# Mutations in a minibinder against an SCP domain-containing protein

The target is an SCP domain-containing protein from Alphaproteobacteria, possibly a single domain of it.

Target sequence: MTPPQDSRPSASVEVRLLDAHNAERRRVGAPPLVWSADLEVEARVWARELMATRRFAHDPRPHGHGENLWTGWGDRVWTPEEMVEDWTRQRTDYRPGVFPNVSRTGNWTAVGHYTQLIWSGTTHVGCAIEAREGQQLLACRYSPPGNVDGRRP

Starting binder sequence: MRYRIEDVDRGAVIFLRLEPDGAARLTLVRVPEDRPPPAGADSWEFEPIERLLADGLDRLPPNIEIEPLP

Every structure and outcome below is a computational prediction, and none has been measured.

1. The first variant is F46W. In the starting design, which serves as the baseline, binder F46 lies in helix 1 against target M51, R54, R55, F56, W73 and Q135, with a backbone hydrogen bond to R54. F46W is predicted to weaken binding, and the baseline stays. The variant cannot be placed reliably on the target, so its contacts are unknown, but the indole may be too broad for this enclosed site.

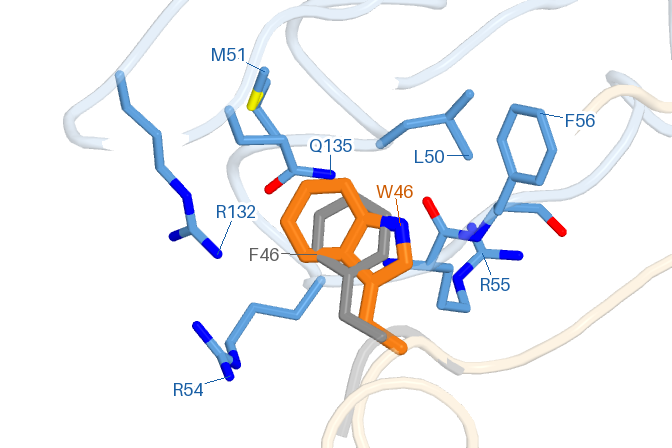
F46W is shown among target M51, R54, R55, F56 and Q135, with the old side chain gray, the new one orange and target residues blue. Only one of the repeated predictions is pictured each time, with dashes for its possible hydrogen bonds; a bond that most other predictions lack is treated as absent in the text.

2. D42F replaces a binder loop aspartate that only grazes target F56, A57 and H58. The predicted consequence is weakened binding, and the mutation is dropped. No dependable binding geometry emerges. Possibly the loop needs a small polar residue to hold its shape, or has no room for a phenyl ring.

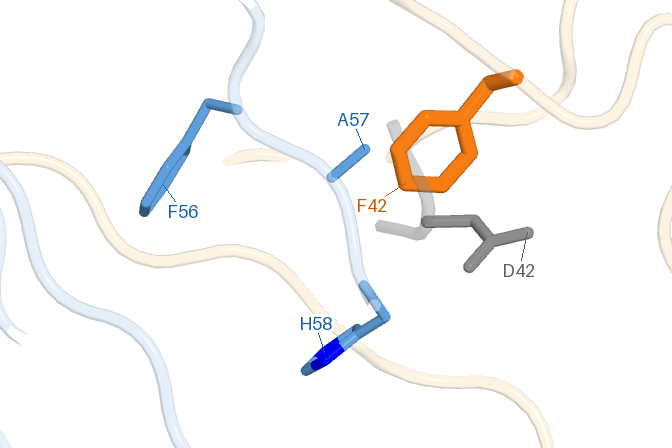
D42F is shown beside target F56, A57 and H58, with the variant laid onto the earlier design's pose.

3. W44Y alters binder strand 4, where W44 forms a backbone hydrogen bond with target F56. Against the baseline, the variant is predicted to be weaker and is set aside. Its position on the target is uncertain. Tyrosine could make the same backbone bond, so the larger tryptophan may matter by supporting the binder's own structure around this strand.

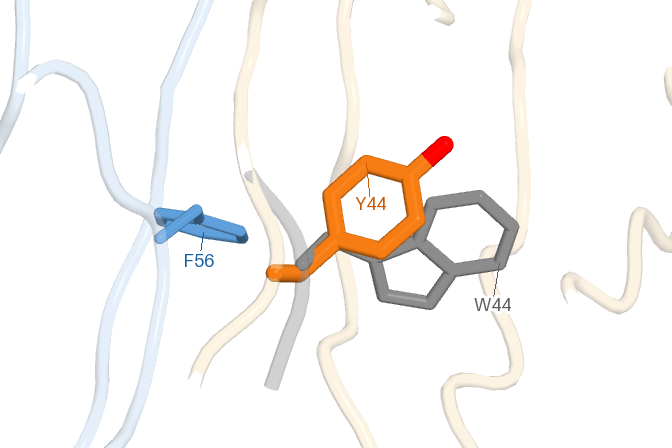
W44Y is shown next to target F56.

4. F15R changes a residue in binder strand 2 whose ring rests on target T109, in a helix. Applied to this binder, it yields a much looser predicted complex and is discarded. Again the placement is too uncertain to read contacts from. A flexible, charged chain is probably a poor substitute for a flat ring against the threonine.

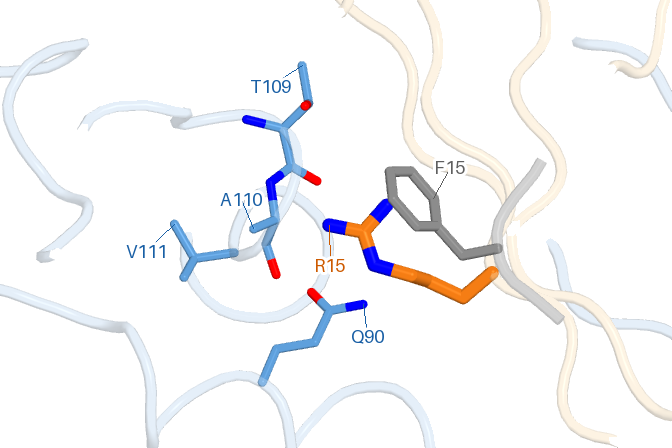
F15R is shown with target Q90, T109, A110 and V111.

5. V31W enlarges a binder loop residue that makes only marginal contact with target W108. The predicted verdict is a greatly improved binder, which becomes the baseline. W31 now packs against W108, and the likely benefit is that an indole covers aromatic surface that valine hardly reaches. Elsewhere, binder R17 gains a salt bridge with target E85, while binder R2 settles against target R89 despite their like charges.

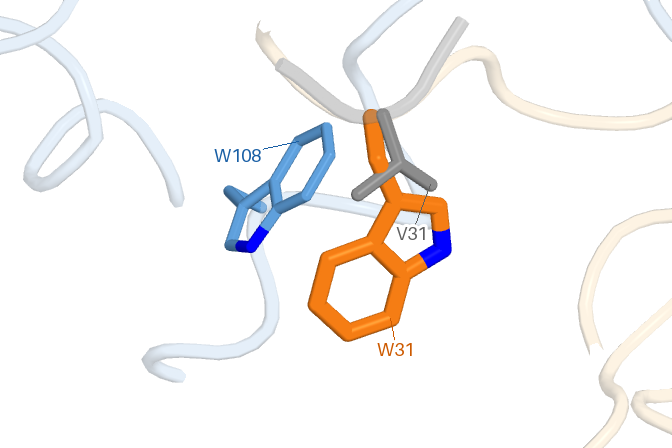
V31W is shown beside target W108.

6. R4D reverses a charge in binder strand 1, where R4 just brushes target N107. The mutation is predicted to weaken binding greatly and is not kept. D4 has no persistent target contact. The binder's R17 loses its bridge to target E85, its R2 leaves target R89, and its R25 approaches that like charge, although binder T27 and L53 gain packing. So large an effect from so peripheral a residue may be indirect, through altered electrostatics or a shift in how the binder sits.

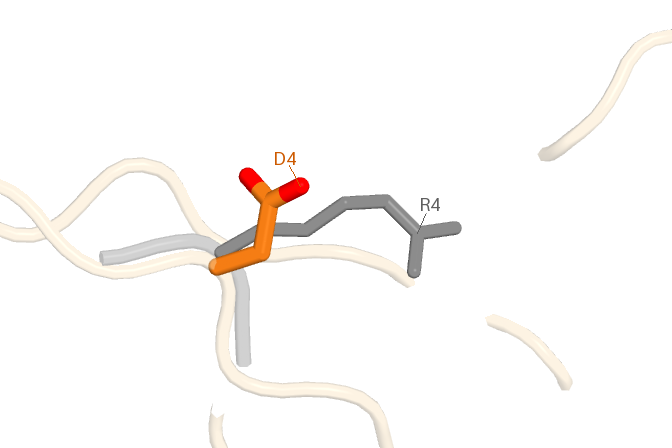
R4D is shown with the old binder laid onto the new pose and no target residue close enough to draw.

7. V29P falls in the binder loop that carries W31. V29 contacts target W108 and T109, and its backbone hydrogen-bonds to target H58. The predicted consequence is strengthened binding, and V31W+V29P becomes the baseline. P29 keeps the H58 bond and the T109 contact but not the W108 contact. Binder P32 gains target F99, while binder R30 loses its contacts with target D59 and P62. Proline restricts the backbone and may hold the loop near its bound shape.

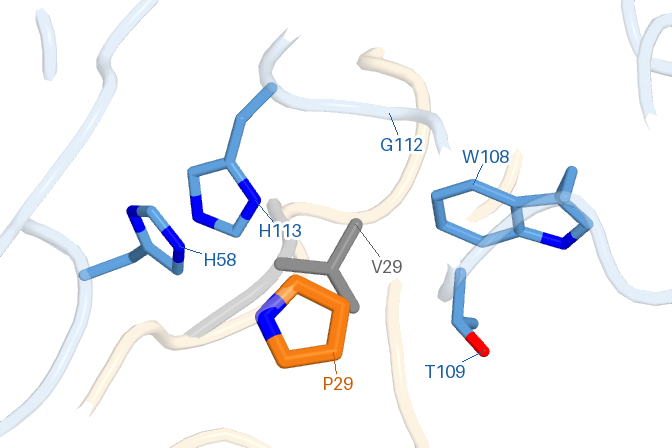
V29P is shown with target H58, W108, T109 and H113.

8. E50N shortens and neutralizes a residue in binder helix 1. E50 forms a salt bridge with target R54 and both hydrogen-bonds to and lies against target W73. Compared with the baseline, predicted binding is weaker, so glutamate stays. N50 retains only the hydrogen bond, and binder F46 loses target M51. Losing the charge pair is the likely cost, and new contacts elsewhere, including a salt bridge from binder R30 to target E67, evidently do not repay it.

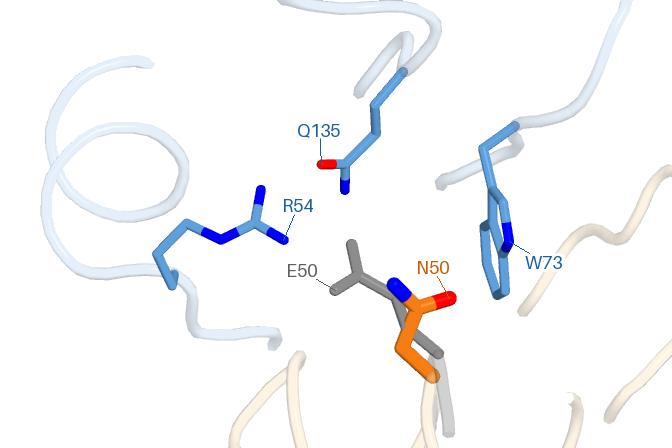
E50N is shown with target R54, W73 and Q135.

9. A24G removes a methyl group from binder strand 3, where A24 makes a backbone hydrogen bond with target W73. It yields a binder predicted to be about equivalent, and the baseline is unchanged. G24 keeps the bond, which needs no side chain. Around it, binder L16 and G22 gain contact with W73, while binder I49 loses it and A23 leaves target W78. These shifts appear to cancel.

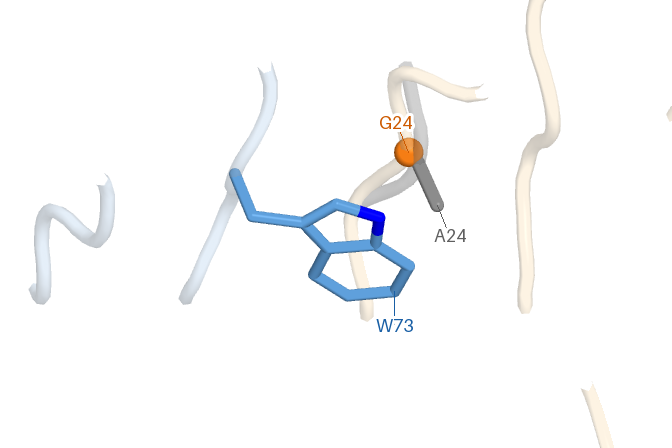
A24G is shown beside target W73.

10. F15Y adds a hydroxyl to the strand 2 ring, which in this baseline contacts target T109 and A110. The predicted verdict is an improved binder, making V31W+V29P+F15Y the baseline. Y15 preserves that packing and hydrogen-bonds to T109 and to the backbone of A110, while binder T27 gains contact with target W87. Taken with F15R, this suggests that a polar group helps here when an aromatic ring holds it in place.

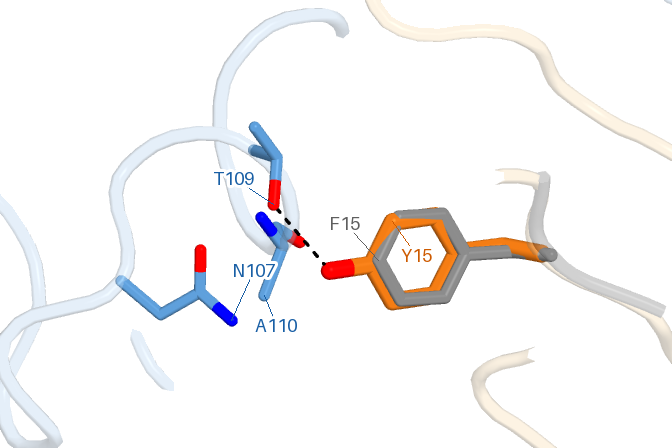
F15Y is shown with target N107, T109 and A110.

11. E19D shortens an acidic side chain in binder strand 2 that sits at the fringe of target R76 and W78. It has no appreciable effect on predicted binding and is not adopted. D19 forms a salt bridge with R76, but the bridge from binder R17 to target E85 disappears, as does the packing of binder R25 on target D86 and T27 on target W87. Even with some fresh packing elsewhere, the result seems to be an even trade.

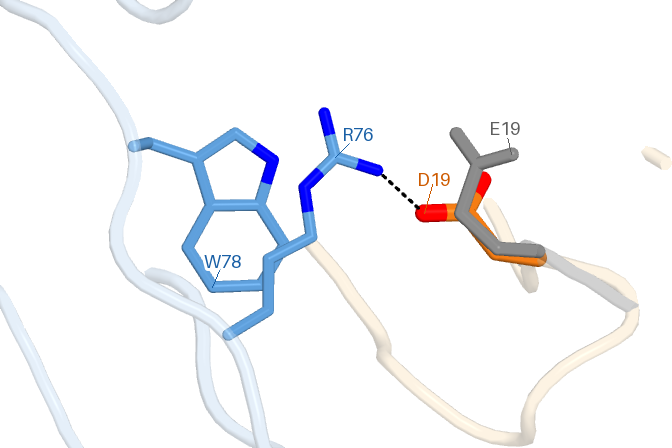
E19D is shown with target R76 and W78.

12. F46Y returns to the helix 1 phenylalanine surrounded by target M51, R54, R55, F56, W73 and Q135. The predicted consequence is preserved binding, and F46 remains. Y46 keeps most of these contacts, exchanges M51 for target R132 and hydrogen-bonds to Q135, while binder E50 loses its hydrogen bond to W73. Alongside F46W, this suggests that the site accommodates a six-membered ring, with or without a hydroxyl, more readily than an indole.

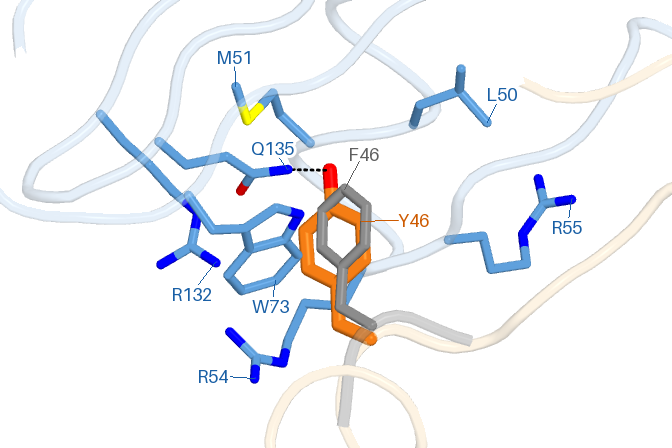
F46Y is shown among target M51, R54, R55, W73, R132 and Q135.

13. E45Q removes a charge from binder strand 4, where E45 has only slight contact with target R54 and R55. Variant and baseline are predicted to be roughly equivalent, so the baseline stands. Q45 is similarly loose beside target T53, R54 and R55. The glutamate makes no salt bridge with either arginine, which probably explains why its charge is dispensable.

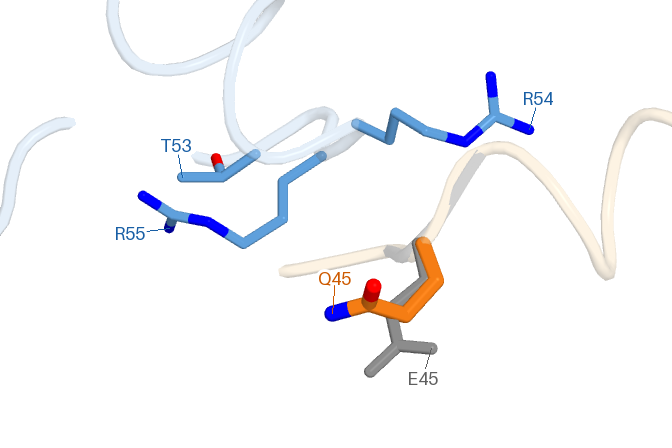
E45Q is shown with target T53, R54 and R55.

14. R30I replaces a binder loop arginine that lies against target H58 and E67. It yields a looser predicted complex and is rejected. I30 touches the same residues, so the contacts alone do not account for the decline. A positive charge may suit the neighborhood of acidic E67 better than a branched hydrocarbon does.

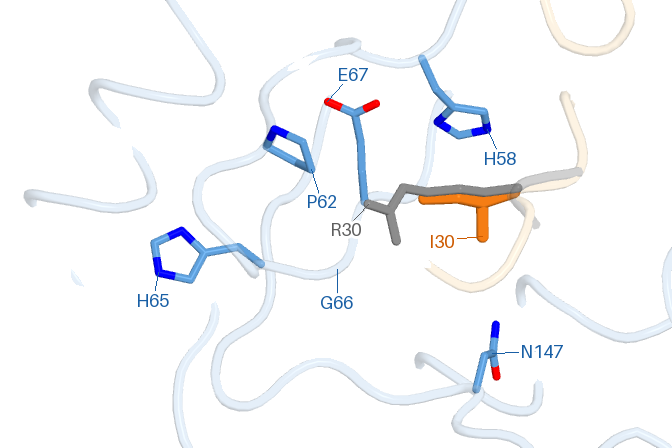
R30I is shown with target H58, P62, H65 and E67.

15. L28F changes a binder loop residue that packs against target F56, A57 and H58 and makes backbone hydrogen bonds to target H58 and H113. The predicted verdict is an equivalent binder, and leucine is retained. F28 reproduces all these contacts. Binder T27 gains hydrogen bonds to target L69, W87 and H113, while binder R30 loses target E67. Either hydrophobic side chain appears to cover this patch adequately.

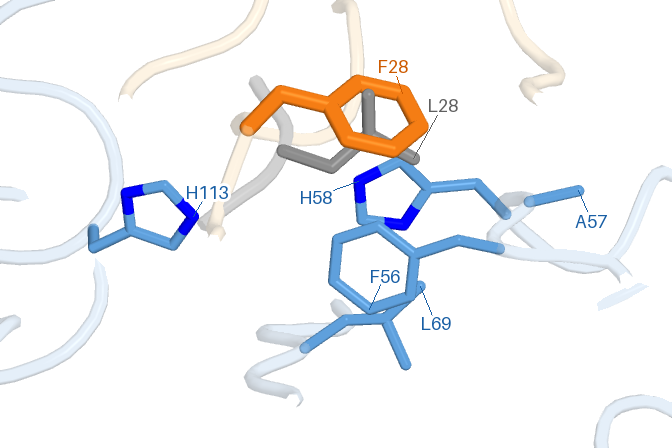
L28F is shown with target F56, A57, H58, L69 and H113.

16. E33N alters a binder loop glutamate that skims the target loop at P62, G64 and H65. It is predicted to weaken binding and is not carried forward. N33 contacts target P145. Binder Y15 gains a hydrogen bond to target N107 but loses the one to A110, binder T27 leaves target W87, and binder D42 loses a backbone bond with target H58. The cost may come from these distant changes or from the missing negative charge.

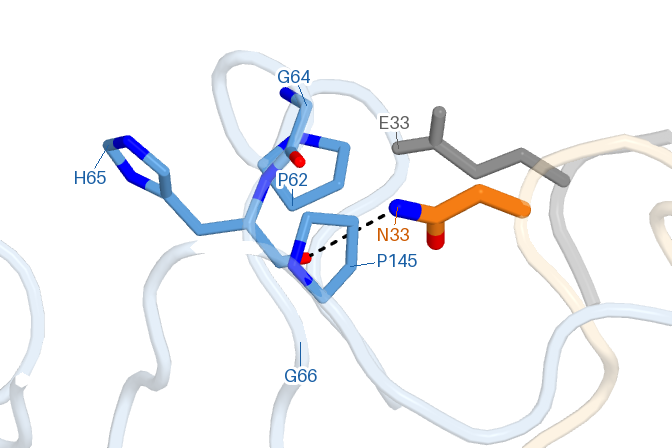
E33N is shown with target P62, G64, H65 and P145.

17. E33W puts a large aromatic residue in place of the same glutamate beside target P62, G64 and H65. The predicted consequence is weakened binding, and the baseline holds. W33 packs against target G64, P145 and V148 and makes a backbone hydrogen bond with target N147, while binder D34 bonds to the backbone of target D149. Added contact is therefore no guarantee of benefit. Both mutations at position 33 remove the charge and separate binder T27 from target W87, so glutamate may help the loop sit in a way that suits the wider interface.

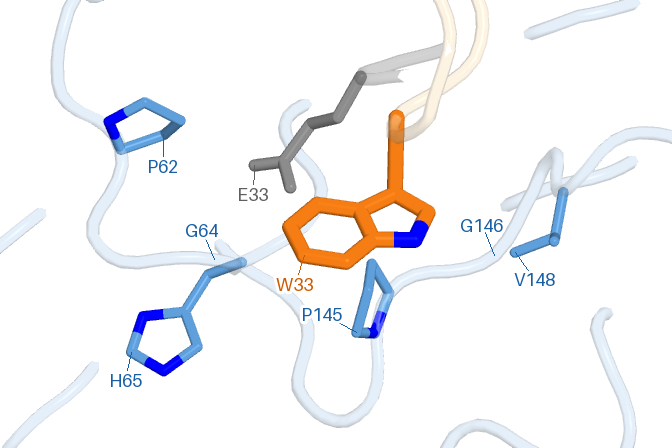
E33W is shown with target P62, G64, H65, P145 and V148.

The best design overall is V31W+V29P+F15Y. It is predicted to bind far better than the starting design, and its interface is modelled with confidence.

Final binder sequence: MRYRIEDVDRGAVIYLRLEPDGAARLTLPRWPEDRPPPAGADSWEFEPIERLLADGLDRLPPNIEIEPLP

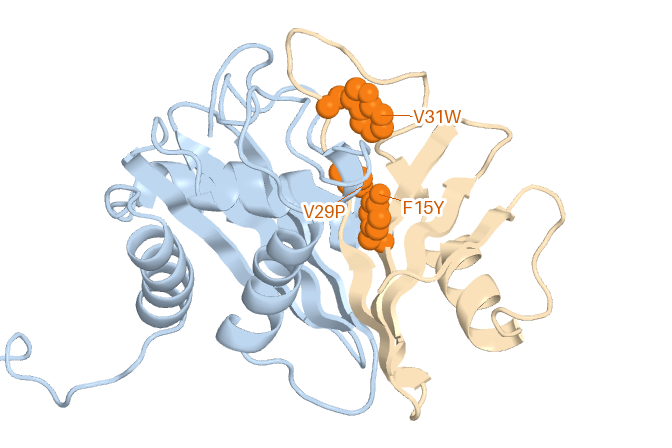
The final complex is shown with the target pale blue, the binder pale orange and the side chains that differ from the start as orange spheres.

The predictions favor a binder anchored by backbone hydrogen bonds, from its residues 24 and 26 to target W73 and T71, from 28 and 29 to H58, and from 42, 44 and 46 to H58, F56 and R54. Beyond this framework, the modelled gains all lie along the target's W108–A110 stretch. They call for tryptophan at binder position 31 against W108, proline at 29 to shape the loop, and tyrosine at 15 to pack and hydrogen-bond at T109 and A110. Around target F56, phenylalanine or tyrosine suits binder position 46, leucine or phenylalanine suits 28, and tryptophan is preferred to tyrosine at 44.

Among charged residues, the predictions favor binder E50 opposite target R54 and binder R30 near target E67. The binder's R17 and R25 also pair with the target's acidic E85–D86 patch, and its R35 with target D149, although these positions are not varied here. Binder positions 19, 24 and 45 tolerate the conservative mutations tried. The changes to avoid, by these predictions, are extra bulk at 42, an indole at 46, arginine at 15, charge reversal at 4, and the uncharged replacements tried at 30, 33 and 50. Binder R4, E33 and D42 show that a side chain with little target contact can still matter to predicted binding.